# Editing a nanobody against methylated-DNA--protein-cysteine methyltransferase

The target was methylated-DNA--protein-cysteine methyltransferase from Corynebacterium.

Target sequence: MLRTIDTPIGPLLLTADADGLSRVDFVAVQLGRRETSKVRGEVRNDRDGASTGRRDTKKVRNEVSGGVHGGIDKRGADILDAAQEQLAEYFAGRRREFDLPLNPAPTTKFRAQIHAQLDTIGYGEISSYGELAAAVGRPAATRAVGTACGANPLPIIRPCHRVLRSDGSLGGYAGGLDIKRFLLALEEN

Starting nanobody, numbered sequentially along the chain: EVQLVESGGGLVQPGRSLTLSCAASGFTVSHSSTGWYRQAPGKQRELVAAISSGFTKYADSVKGRFTISRDNAKNSIYLQMNSLRPEDTALYYCAKFSGGWYTQLDLGNLAYWGQGTQVTVSS

Here is the predicted structure of the unmutated complex.
């Protein structure tokens, strides 16, 4: 079940089923083609992948869910309602933690370990790719950590935007660096 | 500081009921995903029940017998356990999740845990 919501960082596509929210995707709005890279398997460090288009045209878009009858479709719709409300509260500065059932697709053991480490980085806090690598027992794997962060299916809710290079520079972000800067600035308040 | 204190465990006969309580401090239970885990001797810790925003999840072995709830006024989480069986014997832990609960395997790495309360079901 899918829903597009408008946010201060542009539209987000939310995916849920009866078991939980499974994806948050940054929607490329543009013109033609300006899209943030959602390449699974690699984080684009140093590349500005995507500051883009989202600022210019925002529109509320609710995709019709295919819900024909209650039961499983209703639970997925209720999860999307909760996610939409909590994201609105987050962007308004009124929410610092999410209270949602999450059901991301299975992934590799290494990526699952890195994604779990993201949950340790609190609101307004920062970690580094090297610190995450050390935390999972692979201190030399900083590039692989960056790729794992880019493969996070639940950005914002699992806070890959809170991970920087050790020198404080942004590195990459699946939604593009403008969004990463926005989220970091929002959490400074 | 996040703290979780479980209570209400004890020795009960099969078929009886028991209510576990978890007093929480350092966070607001109404805005956090929380749950109950248990660990039987020689086994790994397993999810029993979780709750987020009115959504609940139960292990298949306890569905229809156990009910998780939150009491926002007392900042507490409860597990009502009905129709208890010997295989429910375990140390029961209350937990707070970061970011939300996971419907598959909870890795536990990022949750806060209480000390646990023992439940023993024996004739």
């Amino acid at each position: 079940m899918l829903r597009t919501i408008d946010t201060p960082i542009g539209p987000l596509l939310l995916t849920a089923d009866a078991d939980g929210l499974s994806r948050v995707d940054f929607v490329a709005v543009q013109l033609g083609r300006r899209e943030t890279s959602k390449v699974r398997g690699e984080v684009r460090n140093d590349r500005d992948g995507a500051s883009t288009g989202r600022r210019d045209t925002k529109k509320v878009r609710n995709e019709v869910s295919g819900g024909v009858h209650g039961g499983i479709d209703k639970r997925g719709a209720d999860i999307l309602d909760a996610a939409q409300e909590q994201l609105a509260e987050y962007f308004a500065g009124r929410r610092r933690e999410f209270d949602l059932p999450l059901n991301p697709a299975p992934t590799t053991k290494f990526r699952a370990q890195i994604h779990a480490q993201l949950d340790t980085i609190g609101y307004g806090e920062i970690s580094s790719y090297g610190e995450l690598a050390a935390a999972v027992g692979r201190p030399a794997a900083t590039r692989a950590v960056g790729t794992a962060c880019g493969a996070n299916p639940l950005p914002i809710i699992r806070p890959c935007h809170r991970v920087l290079r050790s020198d404080g520079s942004l590195g990459g972000y699946a939604g593009g660096l403008d969004i990463k800067r926005f989220l970091l600035a929002l959490e400074e308040n | 500081e996040v703290q979780l204190v479980e209570s209400g465990g004890g020795l009960v006969q099969p078929g009886r009921s028991l209510t576990l309580s978890c007093a929480a401090s350092g966070f607001t239970v109404s805005h956090s995903s929380t749950g109950w885990y248990r660990q039987a001797p020689g086994k790994q810790r397993e999810l029993v029940a979780a709750i987020s925003s009115g959504f609940t999840k139960y292990a298949d072995s306890v569905k229809g017998r156990f009910t998780i709830s939150r009491d926002n006024a007392k900042n507490s989480i409860y597990l009502q356990m009905n129709s208890l069986r010997p295989e429910d014997t375990a140390l029961y832990y209350c937990a707070k999740f970061s970011g939300g609960w996971y419907t598959q395997l909870d890795l536990g790495n990022l949750a806060y845990w209480g000390q646990g309360t023992q439940v023993t079901v024996s004739s």

All structures and binding changes described here were predicted by computation, not observed in an experiment.

## Ser30Lys/Ser32His

Once Ser30Lys/Ser32His was introduced, the nanobody became a much weaker predicted binder. In the parent (the best design so far), these CDR1 positions faced acidic target residues: Ser30 grazed Asp99, and Ser32 hydrogen-bonded to Glu97. The variant could not be placed reliably on the target. Larger side chains may have crowded this spot, though neither edit was tested alone.

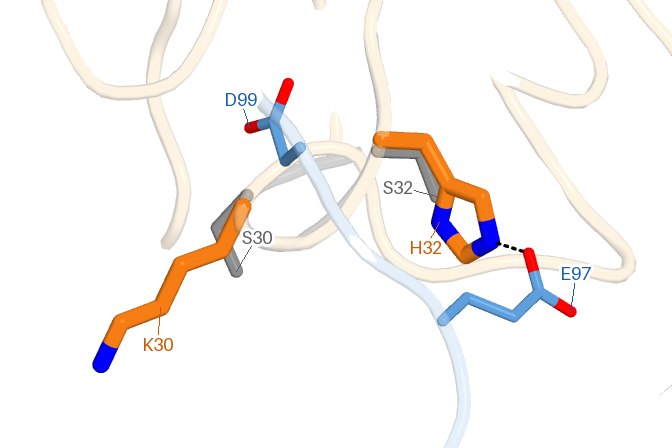
Ser30Lys/Ser32His, with old side chains in gray, new ones in orange, and target Glu97 and Asp99 in blue. Each close-up shows one of several predicted models, with close polar atoms joined by dashes; the text follows the consensus of the predictions, so the two can differ.

## Tyr102Arg/Gln104Ser

Following Tyr102Arg/Gln104Ser in CDR3, the nanobody was predicted to bind more weakly. Tyr102 had rested against target Leu102 and Arg158 and hydrogen-bonded to target Asp119 and Arg158, while Gln104 had no lasting contact. No dependable pose emerged, so repulsion between the new arginine and target Arg158 was only a possible cause. The parent was kept.

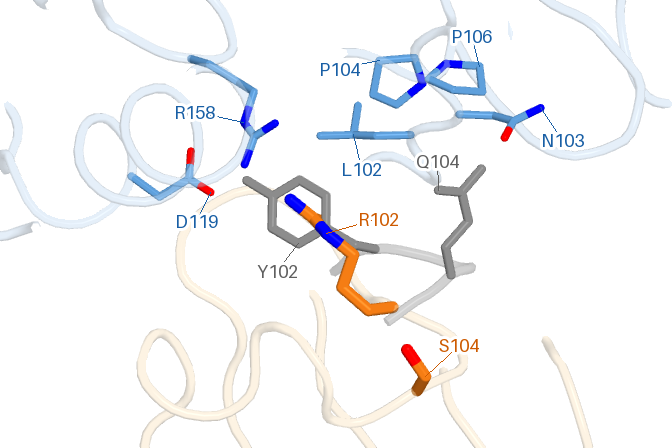
Tyr102Arg/Gln104Ser with target Leu102, Asn103, Pro104, Asp119 and Arg158.

## Phe55Ala

Phe55Ala was strongly unfavorable for predicted binding and was dropped. The CDR2 ring had lain against target Asp78, Ile79, Ala82 and Pro101. With only a methyl group left, the binding position became uncertain, probably because alanine could not cover this largely nonpolar patch.

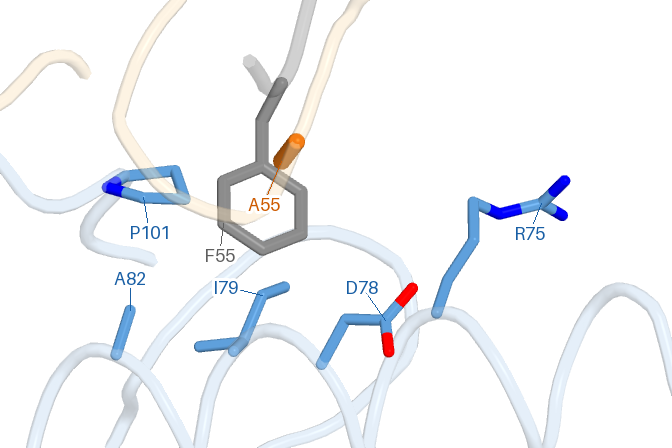
Phe55Ala with target Arg75, Asp78, Ile79, Ala82 and Pro101.

## Trp101Phe/Thr103Lys

The prediction classed Trp101Phe/Thr103Lys as affinity-enhancing, and this variant became the parent. In CDR3, Trp101 had leaned on target Pro101 and shared a backbone hydrogen bond with target Leu102. Phe101 gave up that packing, but its backbone paired with target Leu100 as well as Leu102.

Lys103 kept threonine's contact with target Asp19, adding a salt bridge to it and a backbone bond to target Leu102. Elsewhere, binder His31 met target Arg95, and binder Ser52 met target Pro101. Better backbone pairing may have helped, but this comparison could not separate the edits.

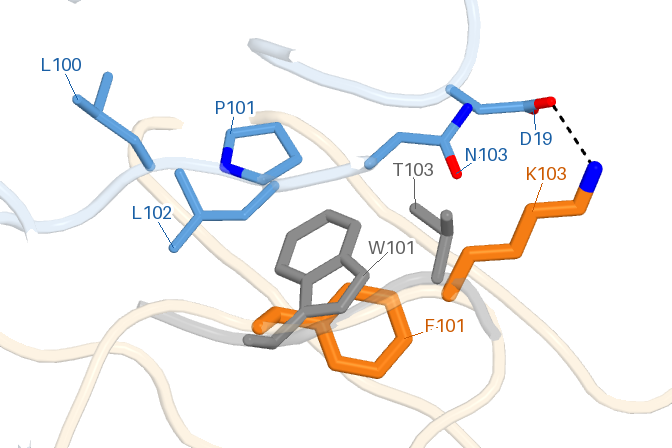
Trp101Phe/Thr103Lys with target Asp19, Leu100, Pro101 and Leu102.

## Lys96Arg

The computed affinity with Lys96Arg trailed far behind that of the parent, so lysine stayed. Lys96 in CDR3 had formed a salt bridge with target Glu97. Arginine preserved the charge, yet no convincing complex resulted, suggesting that its broad, flat tip fitted poorly where lysine's compact amine had sat.

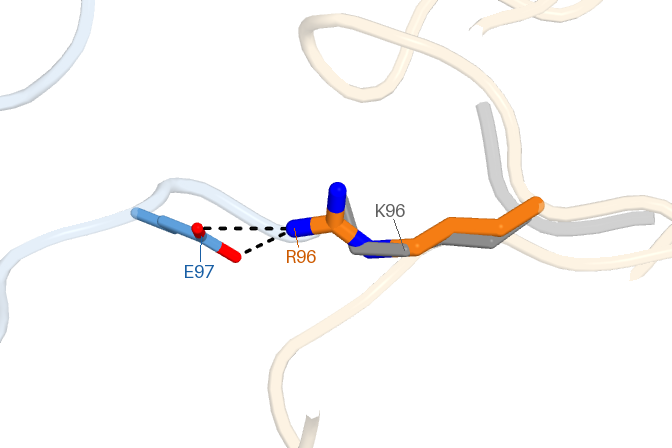
Lys96Arg with target Glu97.

## Lys103Asp

With Lys103Asp in place, the nanobody became a far weaker binder in the model, and the edit was discarded. Asp103 held no steady contact, losing the salt bridge to target Asp19 and the backbone bond to target Leu102. Binder His31 also left target Arg95, and binder Ser98 and Tyr102 lost contacts with target Asp119. Repulsion from target Asp19 plausibly displaced the loop.

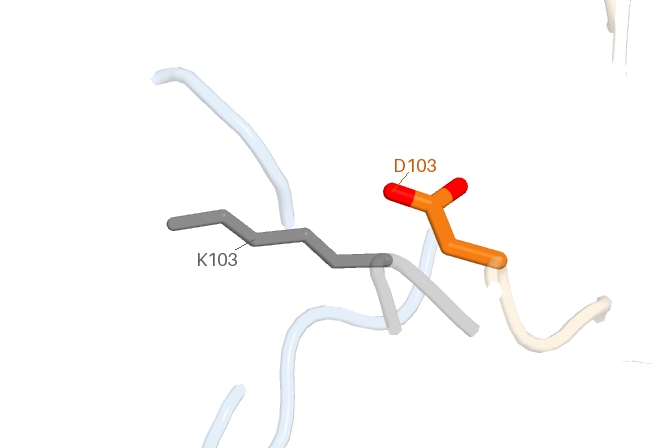
Lys103Asp, with the old binder laid onto the new pose and no target residue near enough to draw.

## Ser52His

After Ser52His, the nanobody was expected to bind much more weakly, and the parent stood. The small CDR2 serine had nestled against target Asp99, Leu100 and Pro101. The variant had no trustworthy pose, most likely because a histidine ring needed more room than this close approach allowed.

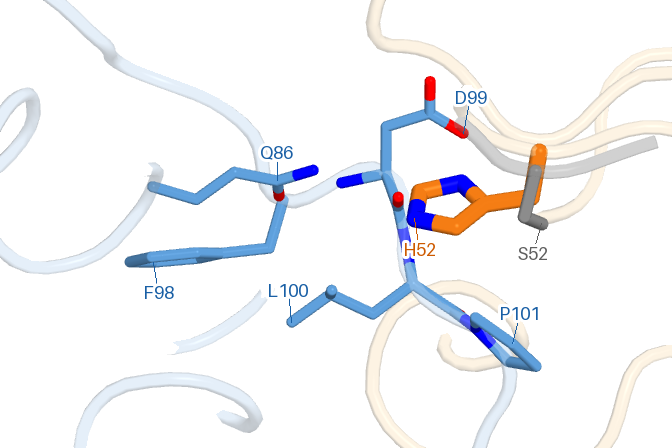
Ser52His laid onto the parent's pose, with target Gln86, Asp99, Leu100 and Pro101.

## Leu110Ser

Leu110Ser was unfavorable for modelled binding and was not kept. Leu110 in CDR3 had sat against Ala116 in a target helix, whereas serine hydrogen-bonded to that residue's backbone. A polar group must shed water to make such a bond, so the gain may not have repaid the lost nonpolar contact.

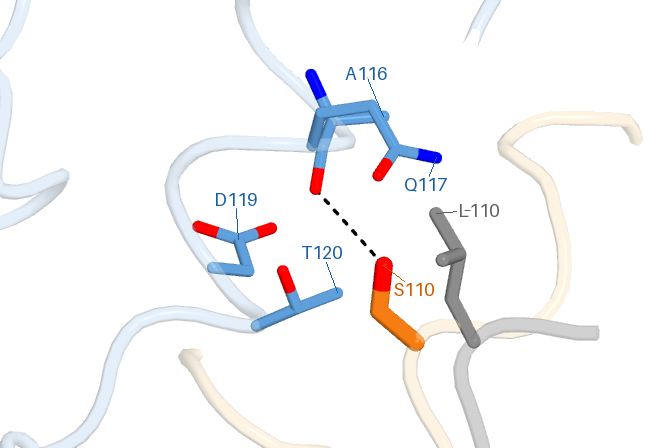
Leu110Ser with target Ala116, Gln117, Asp119 and Thr120.

## Phe101Trp/Tyr102Ser/Lys103Leu/Leu110Tyr

Phe101Trp/Tyr102Ser/Lys103Leu/Leu110Tyr was predicted to be sharply affinity-reducing, leaving the parent in place. Trp101 retained the backbone pairing and touched target Pro101 again, and Tyr110 still reached target Ala116.

Ser102, however, only brushed target Leu102 and Pro104, without tyrosine's hydrogen bonds to target Asp119 and Arg158. Leu103 lost the salt bridge and backbone bond, and binder His31 parted from target Arg95. The losses pointed toward positions 102 and 103, although no edit was isolated.

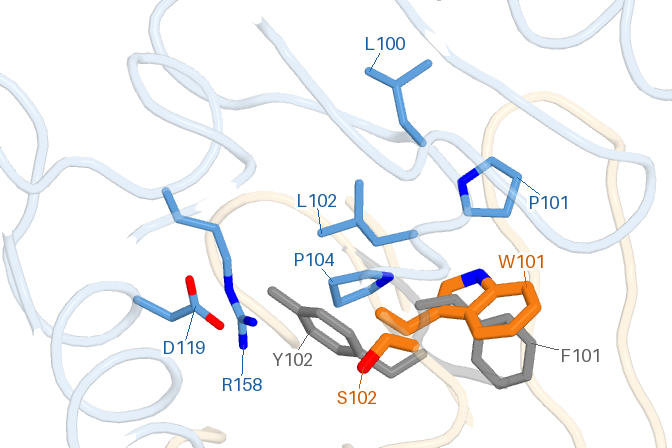
Phe101Trp/Tyr102Ser with target Leu100, Pro101, Leu102, Asp119 and Arg158.

## His31Asn/Tyr102Ser

The predicted affinity with His31Asn/Tyr102Ser fell far short of the parent's, and the pair was set aside. His31 in CDR1 had rested on target Arg95, while Tyr102 had spanned target Leu102, Pro104, Asp119 and Arg158. The variant's placement was too uncertain to show which change mattered.

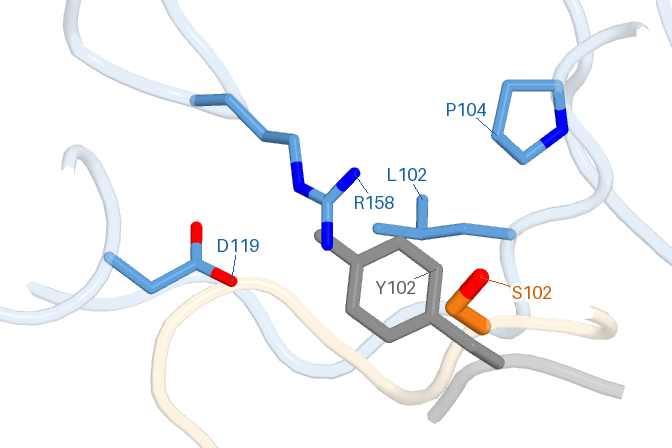
Tyr102Ser with target Leu102, Pro104, Asp119 and Arg158.

## His31Asn/Leu110Tyr

Once His31Asn/Leu110Tyr was made, the nanobody became a much weaker predicted binder, so the parent remained. The original side chains had touched target Arg95 and Ala116, respectively. Without a reliable pose for their replacements, the contacts did not explain the drop.

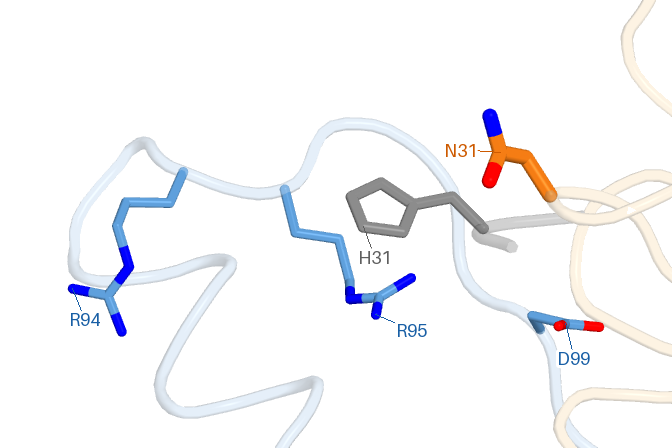
His31Asn with target Arg94, Arg95 and Asp99.

## Lys103Thr

Following Lys103Thr, the nanobody was computed to bind more strongly and became the new parent. The salt bridge disappeared, but threonine still touched target Asp19, kept the backbone pairing with target Leu102, and hydrogen-bonded to the backbones of both residues. Binder Tyr102 gained packing against target Asp119, while binder Phe55 left target Asp78 and Ile79.

A short hydroxyl-bearing side chain apparently suited this site better than a long charged one. Because this variant differed from the start only by Trp101Phe, it also showed that edit to be favorable alone in the predictions.

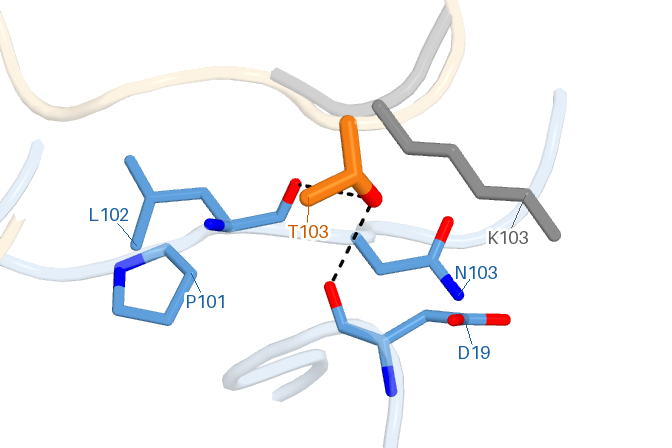
Lys103Thr with target Asp19, Pro101, Leu102 and Asn103.

## His31Asn/Ser52Ala/Ser98Lys/Tyr102Val

His31Asn/Ser52Ala/Ser98Lys/Tyr102Val was highly favorable for predicted binding, and all four edits were carried forward. Ala52 reached target Pro101 in addition to Leu100, and Lys98 in CDR3 reached target Thr120 in addition to Asp119. Asn31 only skimmed target Arg95 and its neighbors, and Val102 kept just target Leu102 among tyrosine's partners.

Elsewhere, binder Ser33 gained a backbone hydrogen bond to target Asp99, and binder Phe55 met target Asp19. Binder Ser53 traded its side-chain hydrogen bonds to target Gln86 and Asp99 for packing against the latter.

A snug alanine and a positive charge near target Asp119 might have helped, but no single edit could be credited. Tyrosine's hydrogen bonds were evidently dispensable in this setting, and His31Asn was tolerated despite appearing in two poor variants.

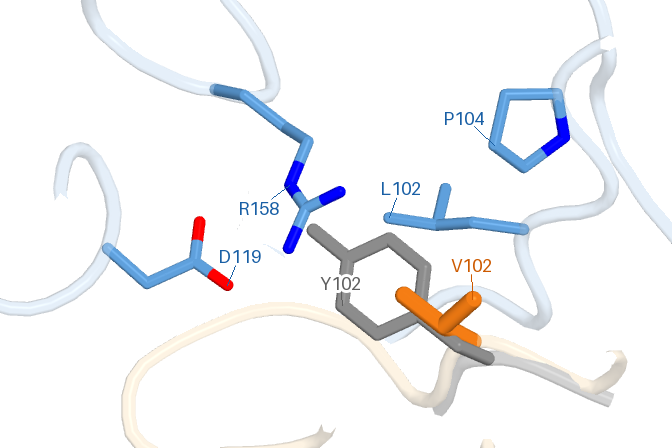
Tyr102Val with target Leu102, Pro104, Asp119 and Arg158.

## Asn31Leu/Phe55Leu

The computation put Asn31Leu/Phe55Leu among the strongly affinity-reducing variants, and it was dropped. Asn31 had made only glancing contacts, whereas Phe55 had pressed against target Asp19, Arg75 and Pro101. No clear binding position emerged. As with Phe55Ala, losing the flat ring was a plausible cause, though Asn31Leu could have contributed.

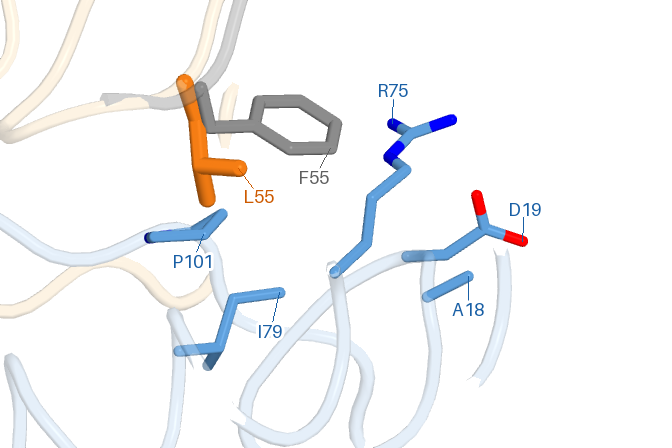
Phe55Leu laid onto the parent's pose, with target Ala18, Asp19, Arg75, Ile79 and Pro101.

## Phe101Leu

The modelled affinity with Phe101Leu trailed that of the parent, so phenylalanine stayed. Leucine preserved the backbone pairing with target Leu100 and Leu102. However, binder Thr103 lost its hydrogen bond to target Asp19 and its backbone pairing with target Leu102, and binder Ala52 shifted from target Pro101 to Asp99.

New contacts from binder Phe55 to target Ile79 and from binder Asn109 to target Gln117 did not compensate. The phenyl ring may have helped hold the neighboring CDR3 residues in position.

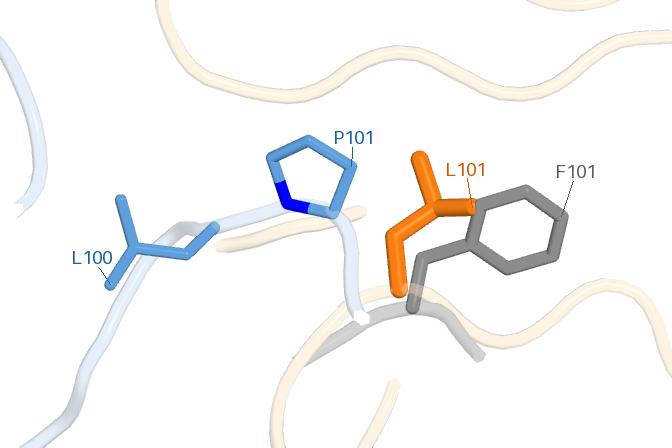
Phe101Leu with target Leu100 and Pro101.

## The resulting design

The best design carried His31Asn/Ser52Ala/Ser98Lys/Trp101Phe/Tyr102Val and was predicted to bind far better than the start.

Final sequence: EVQLVESGGGLVQPGRSLTLSCAASGFTVSNSSTGWYRQAPGKQRELVAAIASGFTKYADSVKGRFTISRDNAKNSIYLQMNSLRPEDTALYYCAKFKGGFVTQLDLGNLAYWGQGTQVTVSS

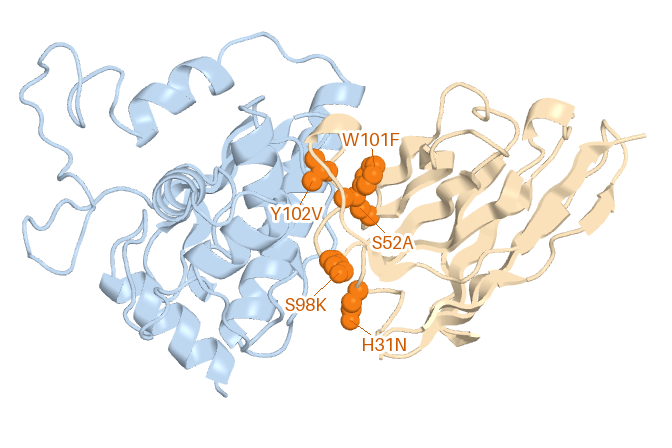
The final complex, with the target in pale blue, the binder in pale orange, and side chains that differ from the start as orange spheres.

## What this target wants from a binder

The predictions favored a close fit along the target loop from Glu97 to Pro104. At its acidic end, binder Ser32 and Lys96 engaged target Glu97, while binder Ser33, Ser53 and framework Arg70 engaged target Asp99. Farther along, CDR3 paired with the backbone of target Leu100 and Leu102. Here phenylalanine was preferred to tryptophan or leucine at binder position 101, and threonine to lysine or aspartate at 103.

Around that core, the favored binder had a small residue at 52, an aromatic ring at 55, and leucine at 110 against target Ala116. Asn31, Ala52, Lys98 and Val102 in the binder were supported only as a set.

The predictions argued against bulk at binder position 52, removing the ring at 55, arginine at 96, negative charge at 103 and a small polar residue at 110. Overall, side-chain fit and backbone pairing appeared to matter more than adding a salt bridge.